Antibody variants against the Doc toxin

The target is the bacterial Death on curing protein, or Doc toxin: MSGLFKIRYLSTAENDLDDIFDYILKDNPSAALSLLEKFDHSISQLALNPEIGVIPRDDRLKKLGYRMLIIDRYLVFYVVKTKTIQFRRVIHGARKYSFLL

The starting antibody Fv, with its heavy and light chains each numbered sequentially: VH: EVQLVQSGAEVKKPGSSVKVSCKASGGSLNTYGVSWVRQAPGQGLEWMGAIIIKPGAANYAQKFQGRVTITADESTSTAYMELSSLRSEDTAVYYCARQRNLFFTIDYWGQGTLVTVSS VL: NFMLTQPHSVSESPGKTVTISCTRSSGKIRRGSLQWYQQRPGSAPTTVIYELLNRLSGVPDRFSGSIDSSSNSASLTISGLKTEDEADYYCQSADRNLQYAVFGGGTKLTVL

Every structure and effect on binding here is a computed prediction, presumably a reasonable guess but never a measurement.

1. Problem: Light Lys28, in CDR-L1, rests against target Asp18 and forms a salt bridge with it. Would ordering light Lys28Val give me a better binder than the start? Solution: No, it is predicted to be worse, and it cannot be placed reliably on the target. Short, uncharged valine cannot keep the salt bridge, which likely explains the loss. The start remains the parent.

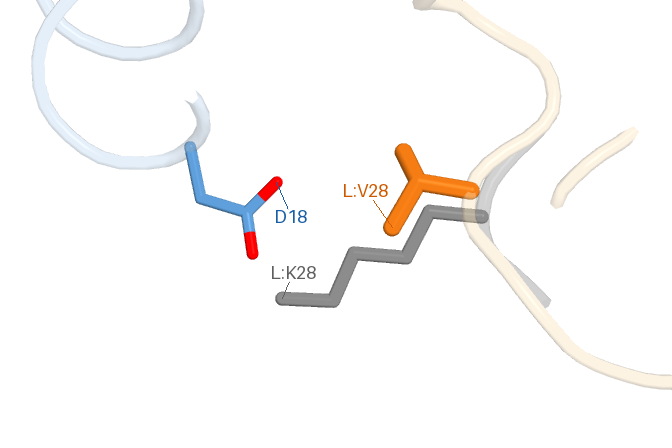
Light Lys28Val beside target Asp18, with the old side chain in gray, the new one in orange and the target residue in blue. Here and below, any dashes link polar atoms that lie close in one sampled model; the discussion ignores those that don't recur across predictions.

2. Problem: Light Arg96, in CDR-L3, only grazes target Ile7 and Tyr9. True or false: light Arg96Tyr would outperform the parent. Solution: False, the predictions roughly tie. Tyrosine grazes the same residues and seems to add nothing, while light Arg31 loses its salt bridge to target Asp18 at no evident cost. The parent stays.

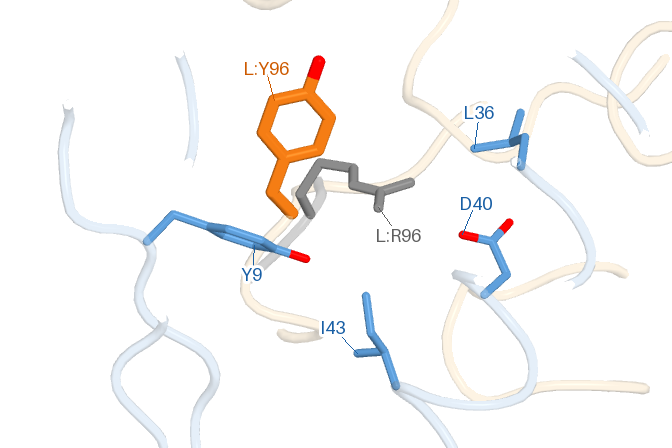
Light Arg96Tyr with target Tyr9, Leu36, Asp40 and Ile43.

3. Problem: How would binding shift if that same lightly engaged arginine became leucine, as light Arg96Leu? Solution: It would probably not shift, according to the prediction. Leucine also just brushes target Ile7 and Tyr9. Three quite different side chains fare alike, suggesting that the position contributes little in this pose. Arginine is retained.

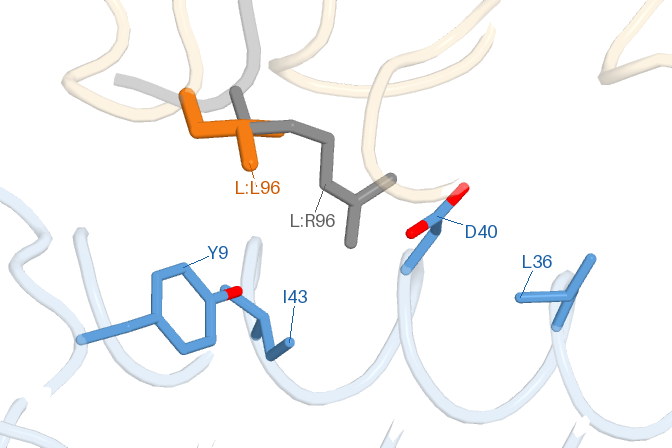
Light Arg96Leu with target Tyr9, Leu36, Asp40 and Ile43.

4. Problem: In CDR-L2, light Leu52 skims target Leu33 and Leu36, while light Leu53 sits against target Leu33. How's binding affected by light Leu52Val + Leu53Asp? Solution: Negatively, in the prediction, and no dependable binding arrangement emerges. Aspartate may be a poor neighbour for a hydrophobic leucine on an acidic helix, though the two mutations cannot be judged separately. Neither is kept.

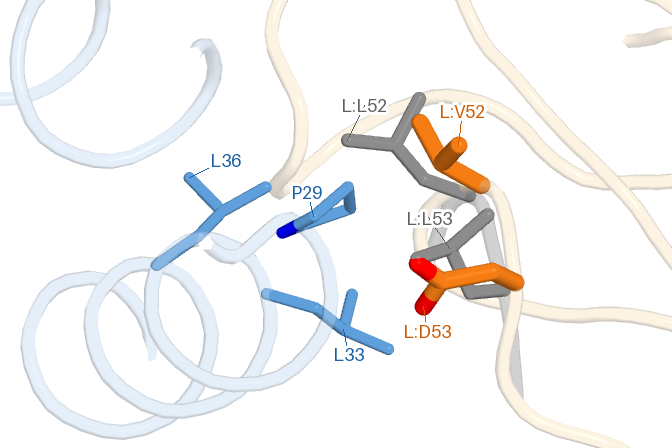
Light Leu52Val + Leu53Asp laid onto the parent's pose, with target Pro29, Leu33 and Leu36.

5. Problem: Heavy Phe103, in CDR-H3, lies against target Asp40 and Ile43, while light Gln99, in CDR-L3, has no consistent partner. If I may ask, does heavy Phe103His + light Gln99Asp reduce the hold on the target? Solution: No, the predicted hold becomes firmer. Histidine keeps the contact with target Asp40, and aspartate forms salt bridges with target Lys6 and Arg8. Light Asn97 also settles against that arginine. The charge pairing plausibly helps, but either mutation could contribute. This variant becomes the parent.

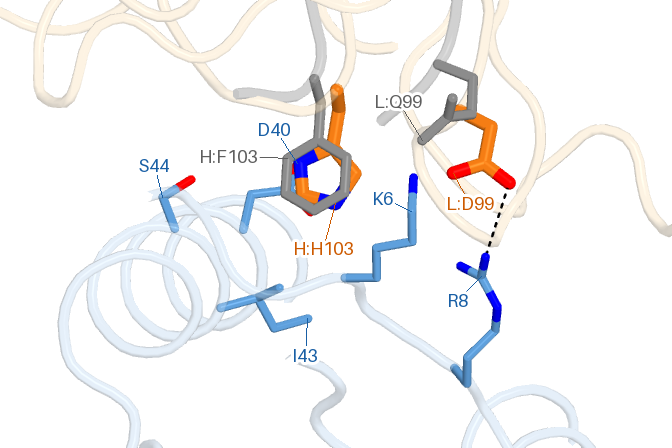
Heavy Phe103His + light Gln99Asp with target Lys6, Arg8, Asp40, Ile43 and Ser44.

6. Problem: Heavy Leu102, in CDR-H3, contacts target Leu4 and Ser44, and light Asp99 pairs with target Lys6 and Arg8. Would ordering heavy Leu102Val + light Asp99Gln give me a better binder? Solution: No, a worse one is predicted, with an uncertain position on the target. Removing the aspartate's charge is a likely cause, although this pair alone cannot clear the valine. The parent stands.

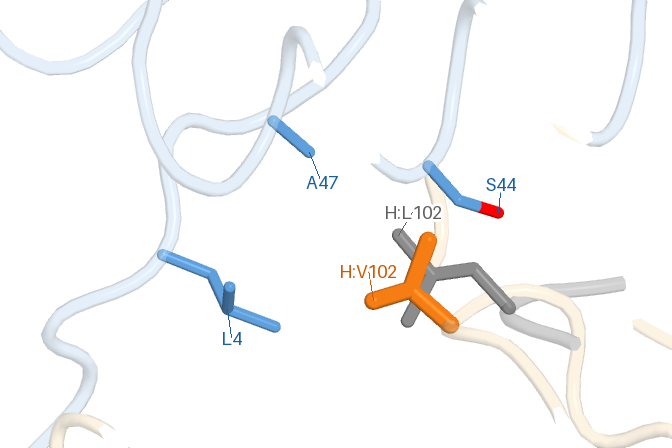
Heavy Leu102Val with target Leu4, Ser44 and Ala47.

7. Problem: Heavy Leu102 still sits against target Leu4 and Ser44. True or false: heavy Leu102Tyr would outperform the parent. Solution: False, it is expected to underperform. Tyrosine meets target Ser44 and Ala47 but leaves Leu4, which heavy Ala57 now touches. The larger, more polar ring may fit this spot less well than an aliphatic side chain, so leucine stays.

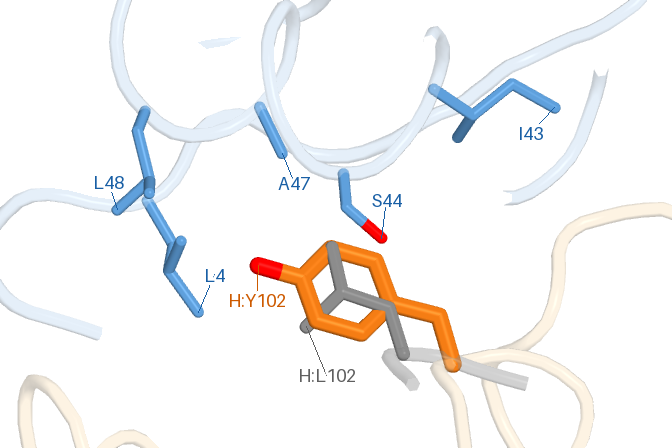
Heavy Leu102Tyr with target Leu4, Ile43, Ser44, Ala47 and Leu48.

8. Problem: Light Leu98, in CDR-L3, makes a hydrophobic contact with target Ile7. How would binding shift with light Leu98Tyr? Solution: It is predicted to weaken. Tyrosine still reaches target Ile7, and heavy Asn59 even gains a hydrogen bond to target Lys6, so the contacts do not explain the loss. The mutation is dropped.

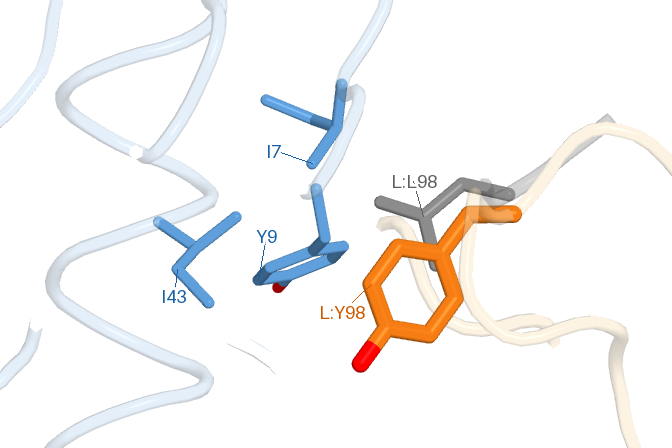
Light Leu98Tyr with target Ile7, Tyr9 and Ile43.

9. Problem: Back at the leucine touching target Leu4 and Ser44, how's binding affected by heavy Leu102Val alone? Solution: It isn't, really, in the prediction. Valine keeps both contacts and adds a backbone hydrogen bond to target Ser44. Elsewhere, heavy Ala57 meets target Leu4, heavy Arg100 pairs with target Glu37 and light Arg31 hydrogen-bonds to target Asn15, while heavy His103 comes off target Asp40. The tie points to light Asp99Gln as the liability in variant 6. The parent is unchanged.

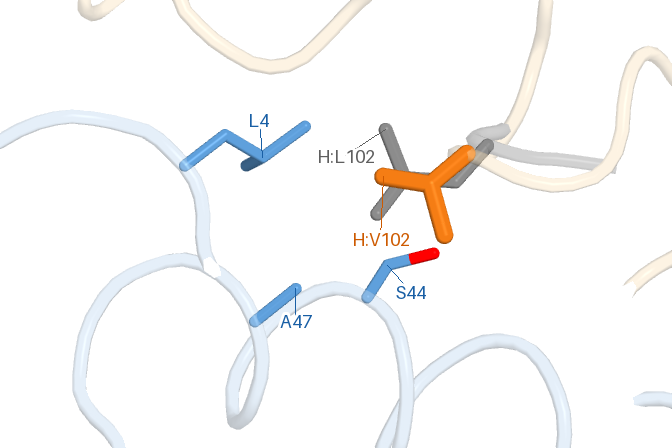
Heavy Leu102Val with target Leu4, Ser44 and Ala47.

10. Problem: Light Asn54, in CDR-L2, scarcely reaches target Leu33 and Glu37, while light Asp99 bridges to target Lys6 and Arg8. Forgive my asking, but does light Asn54Arg + Asp99Gln loosen the hold? Solution: Yes, the modelled hold is reduced. Arginine gains a salt bridge to target Glu37, and light Arg31 hydrogen-bonds to the backbone of target Glu14, but glutamine merely brushes target Lys6. Losing the aspartate's salt bridges probably outweighs the gains. Neither mutation carries forward.

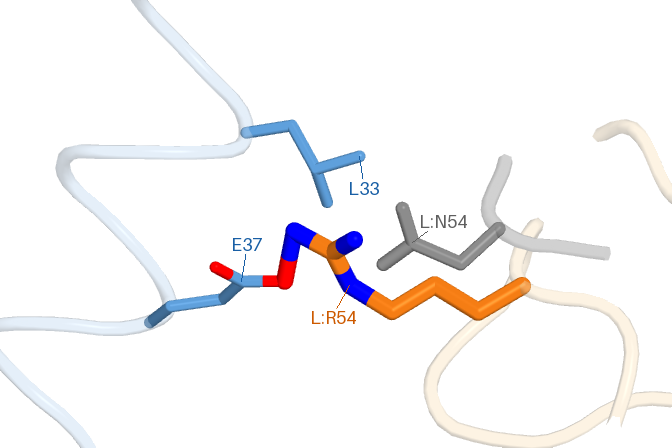
Light Asn54Arg with target Leu33 and Glu37.

11. Problem: Heavy Pro55, in CDR-H2, nestles against target Gly3 and Leu4. Would ordering heavy Pro55Trp give me a better binder? Solution: No, the prediction is a worse one. Tryptophan keeps target Leu4 but loses Gly3. Compact, rigid proline may shape its loop to suit the target's N-terminal segment, and it stays.

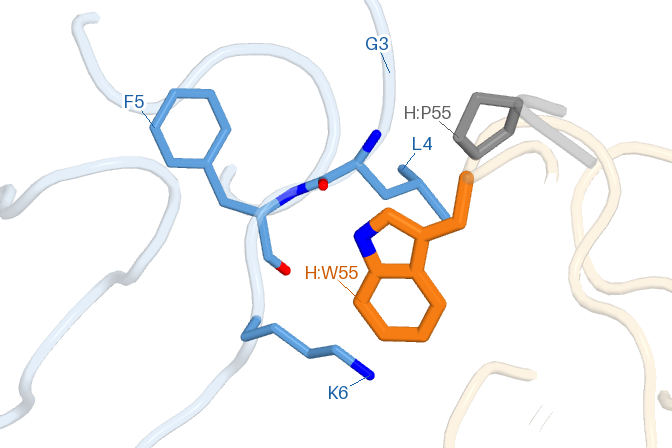
Heavy Pro55Trp, with the parent laid onto the new pose, beside target Gly3, Leu4, Phe5 and Lys6.

12. Problem: Heavy Lys54, also in CDR-H2, makes only glancing contact with target Leu48. True or false: heavy Lys54Leu would outperform the parent. Solution: False, the two are expected to tie. Leucine is just as peripheral, so it presumably buries too little surface to matter. Lysine remains.

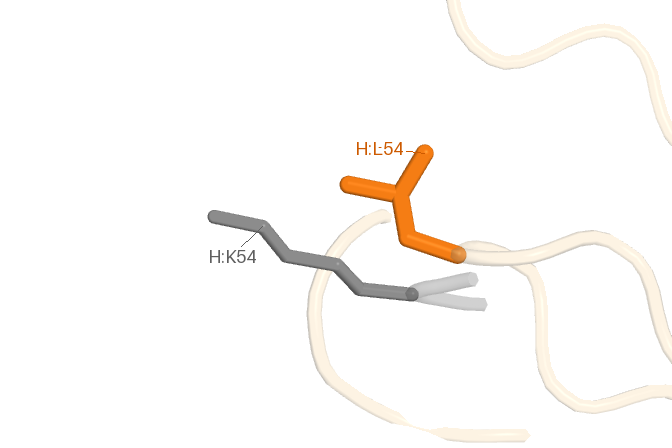
Heavy Lys54Leu, with no target residue close enough to be drawn.

13. Problem: Light Asn54 sits at the fringe of target Leu33 and Glu37, and light Asn97, in CDR-L3, leans on target Arg8. How would binding shift with light Asn54Lys + Asn97Ile? Solution: It is predicted to strengthen greatly, and the pose moves. Lysine forms a salt bridge with target Glu37, while isoleucine lies across target Tyr9, Ser11 and Glu14. Light Arg30 trades its packing against target Asp18 for Leu17, and binds target Glu14 through a salt bridge and a hydrogen bond to its backbone. Heavy His103 eases off target Asp40, and light Lys28 loses its bridge to target Asp18. Charge pairing, added packing and the new pose may all contribute, so neither mutation gets sole credit. Both enter the parent.

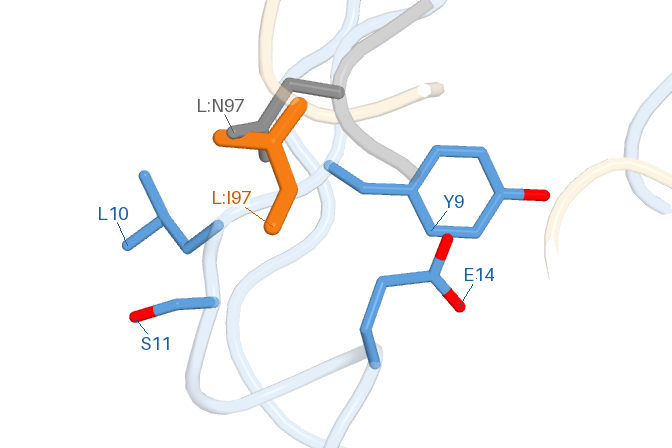
Light Asn97Ile, with the previous parent laid onto the new pose, beside target Tyr9, Leu10, Ser11 and Glu14.

14. Problem: Heavy His103 now only skims target Tyr9, Asp40, Ile43 and Ser44. If you don't mind the question, does reverting it with heavy His103Phe reduce the hold? Solution: Yes, the predicted hold drops sharply. Phenylalanine presses against target Asp40 and Ile43, and the pose moves again. Light Arg30 gives up target Glu14 for Asp22, light Lys28 switches from target Asp22 to Asp18, and heavy Pro55 meets target Gly3. The smaller, polar histidine seems to permit a more favorable seating of the whole antibody, and it stays.

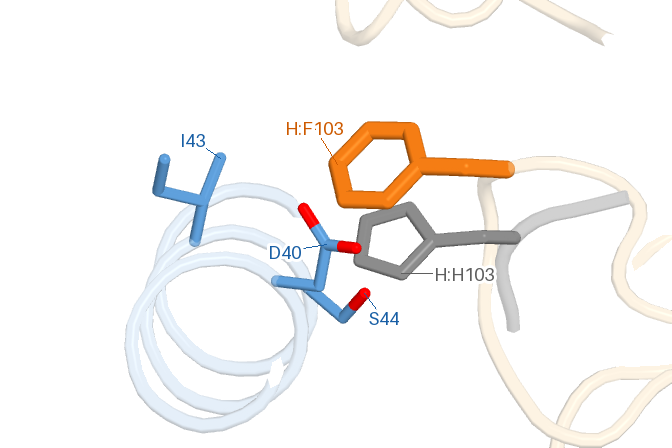
Heavy His103Phe, with the parent laid onto the new pose, beside target Asp40, Ile43 and Ser44.

15. Problem: Light Leu53 rests on target Leu33. Would ordering light Leu53Arg give me a better binder? Solution: Yes, a better one is predicted. Arginine preserves that contact and forms a salt bridge with target Glu37, which light Lys54 gives up. Heavy Lys54 also settles against target Ser2 and Gly3. Arginine probably suits this helix by offering both a hydrocarbon stem and a positive tip, unlike the aspartate in variant 4. The mutation is kept.

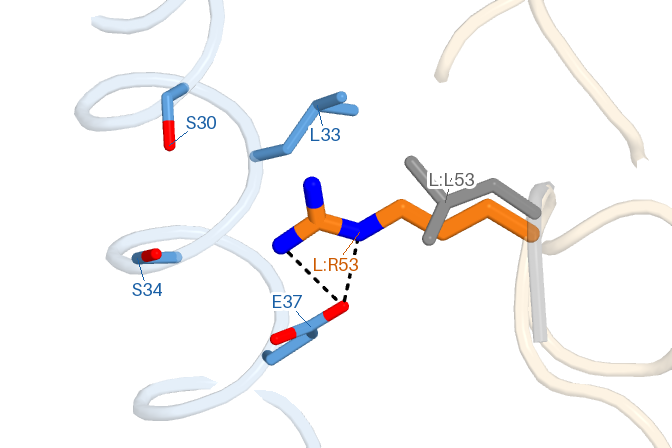
Light Leu53Arg with target Ser30, Leu33, Ser34 and Glu37.

Variant 15 is the best design, predicted to bind far better than the start and with a confidently modelled interface. It carries heavy Phe103His and light Leu53Arg + Asn54Lys + Asn97Ile + Gln99Asp.

Its sequence: VH: EVQLVQSGAEVKKPGSSVKVSCKASGGSLNTYGVSWVRQAPGQGLEWMGAIIIKPGAANYAQKFQGRVTITADESTSTAYMELSSLRSEDTAVYYCARQRNLHFTIDYWGQGTLVTVSS VL: NFMLTQPHSVSESPGKTVTISCTRSSGKIRRGSLQWYQQRPGSAPTTVIYELRKRLSGVPDRFSGSIDSSSNSASLTISGLKTEDEADYYCQSADRILDYAVFGGGTKLTVL

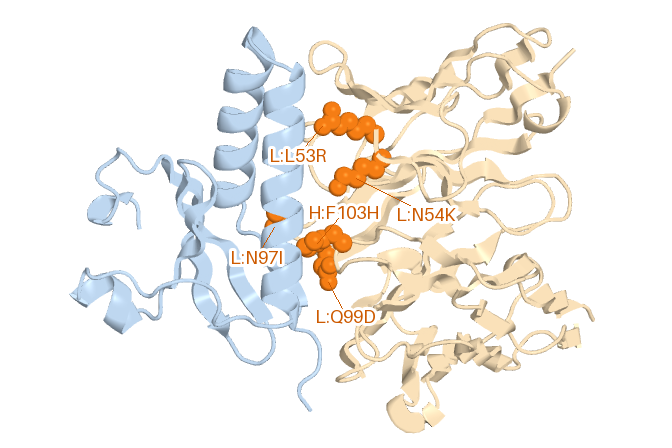
The final complex, with the target in pale blue, the binder in pale orange and side chains that differ from the start as orange spheres.

So what does Doc want? The predictions favor charges matched patch by patch. Light Lys28, Arg30 and Arg31 face the acidic helix bearing target Glu14, Asp18 and Asp22. Long, positive side chains at light 53 and 54 suit target Glu37, while light 99 favors an acid opposite target Lys6 and Arg8. Light Arg96, replaceable in the starting pose, engages target Tyr9, Glu14 and Asp40 in the final one, so its earlier tolerance may no longer apply.

For packing, the predictions favor moderately sized side chains: histidine at heavy 103 beside target Ile7 and Tyr9, leucine or valine at heavy 102 near target Leu4, proline at heavy 55 and leucine at light 98. Isoleucine at light 97 fits too, though it is tested only as part of a pair.

They argue against stripping the charge from light 28 or 99, placing large aromatics at heavy 55, 102 or 103 or at light 98 and, more tentatively, putting an acid at light 53.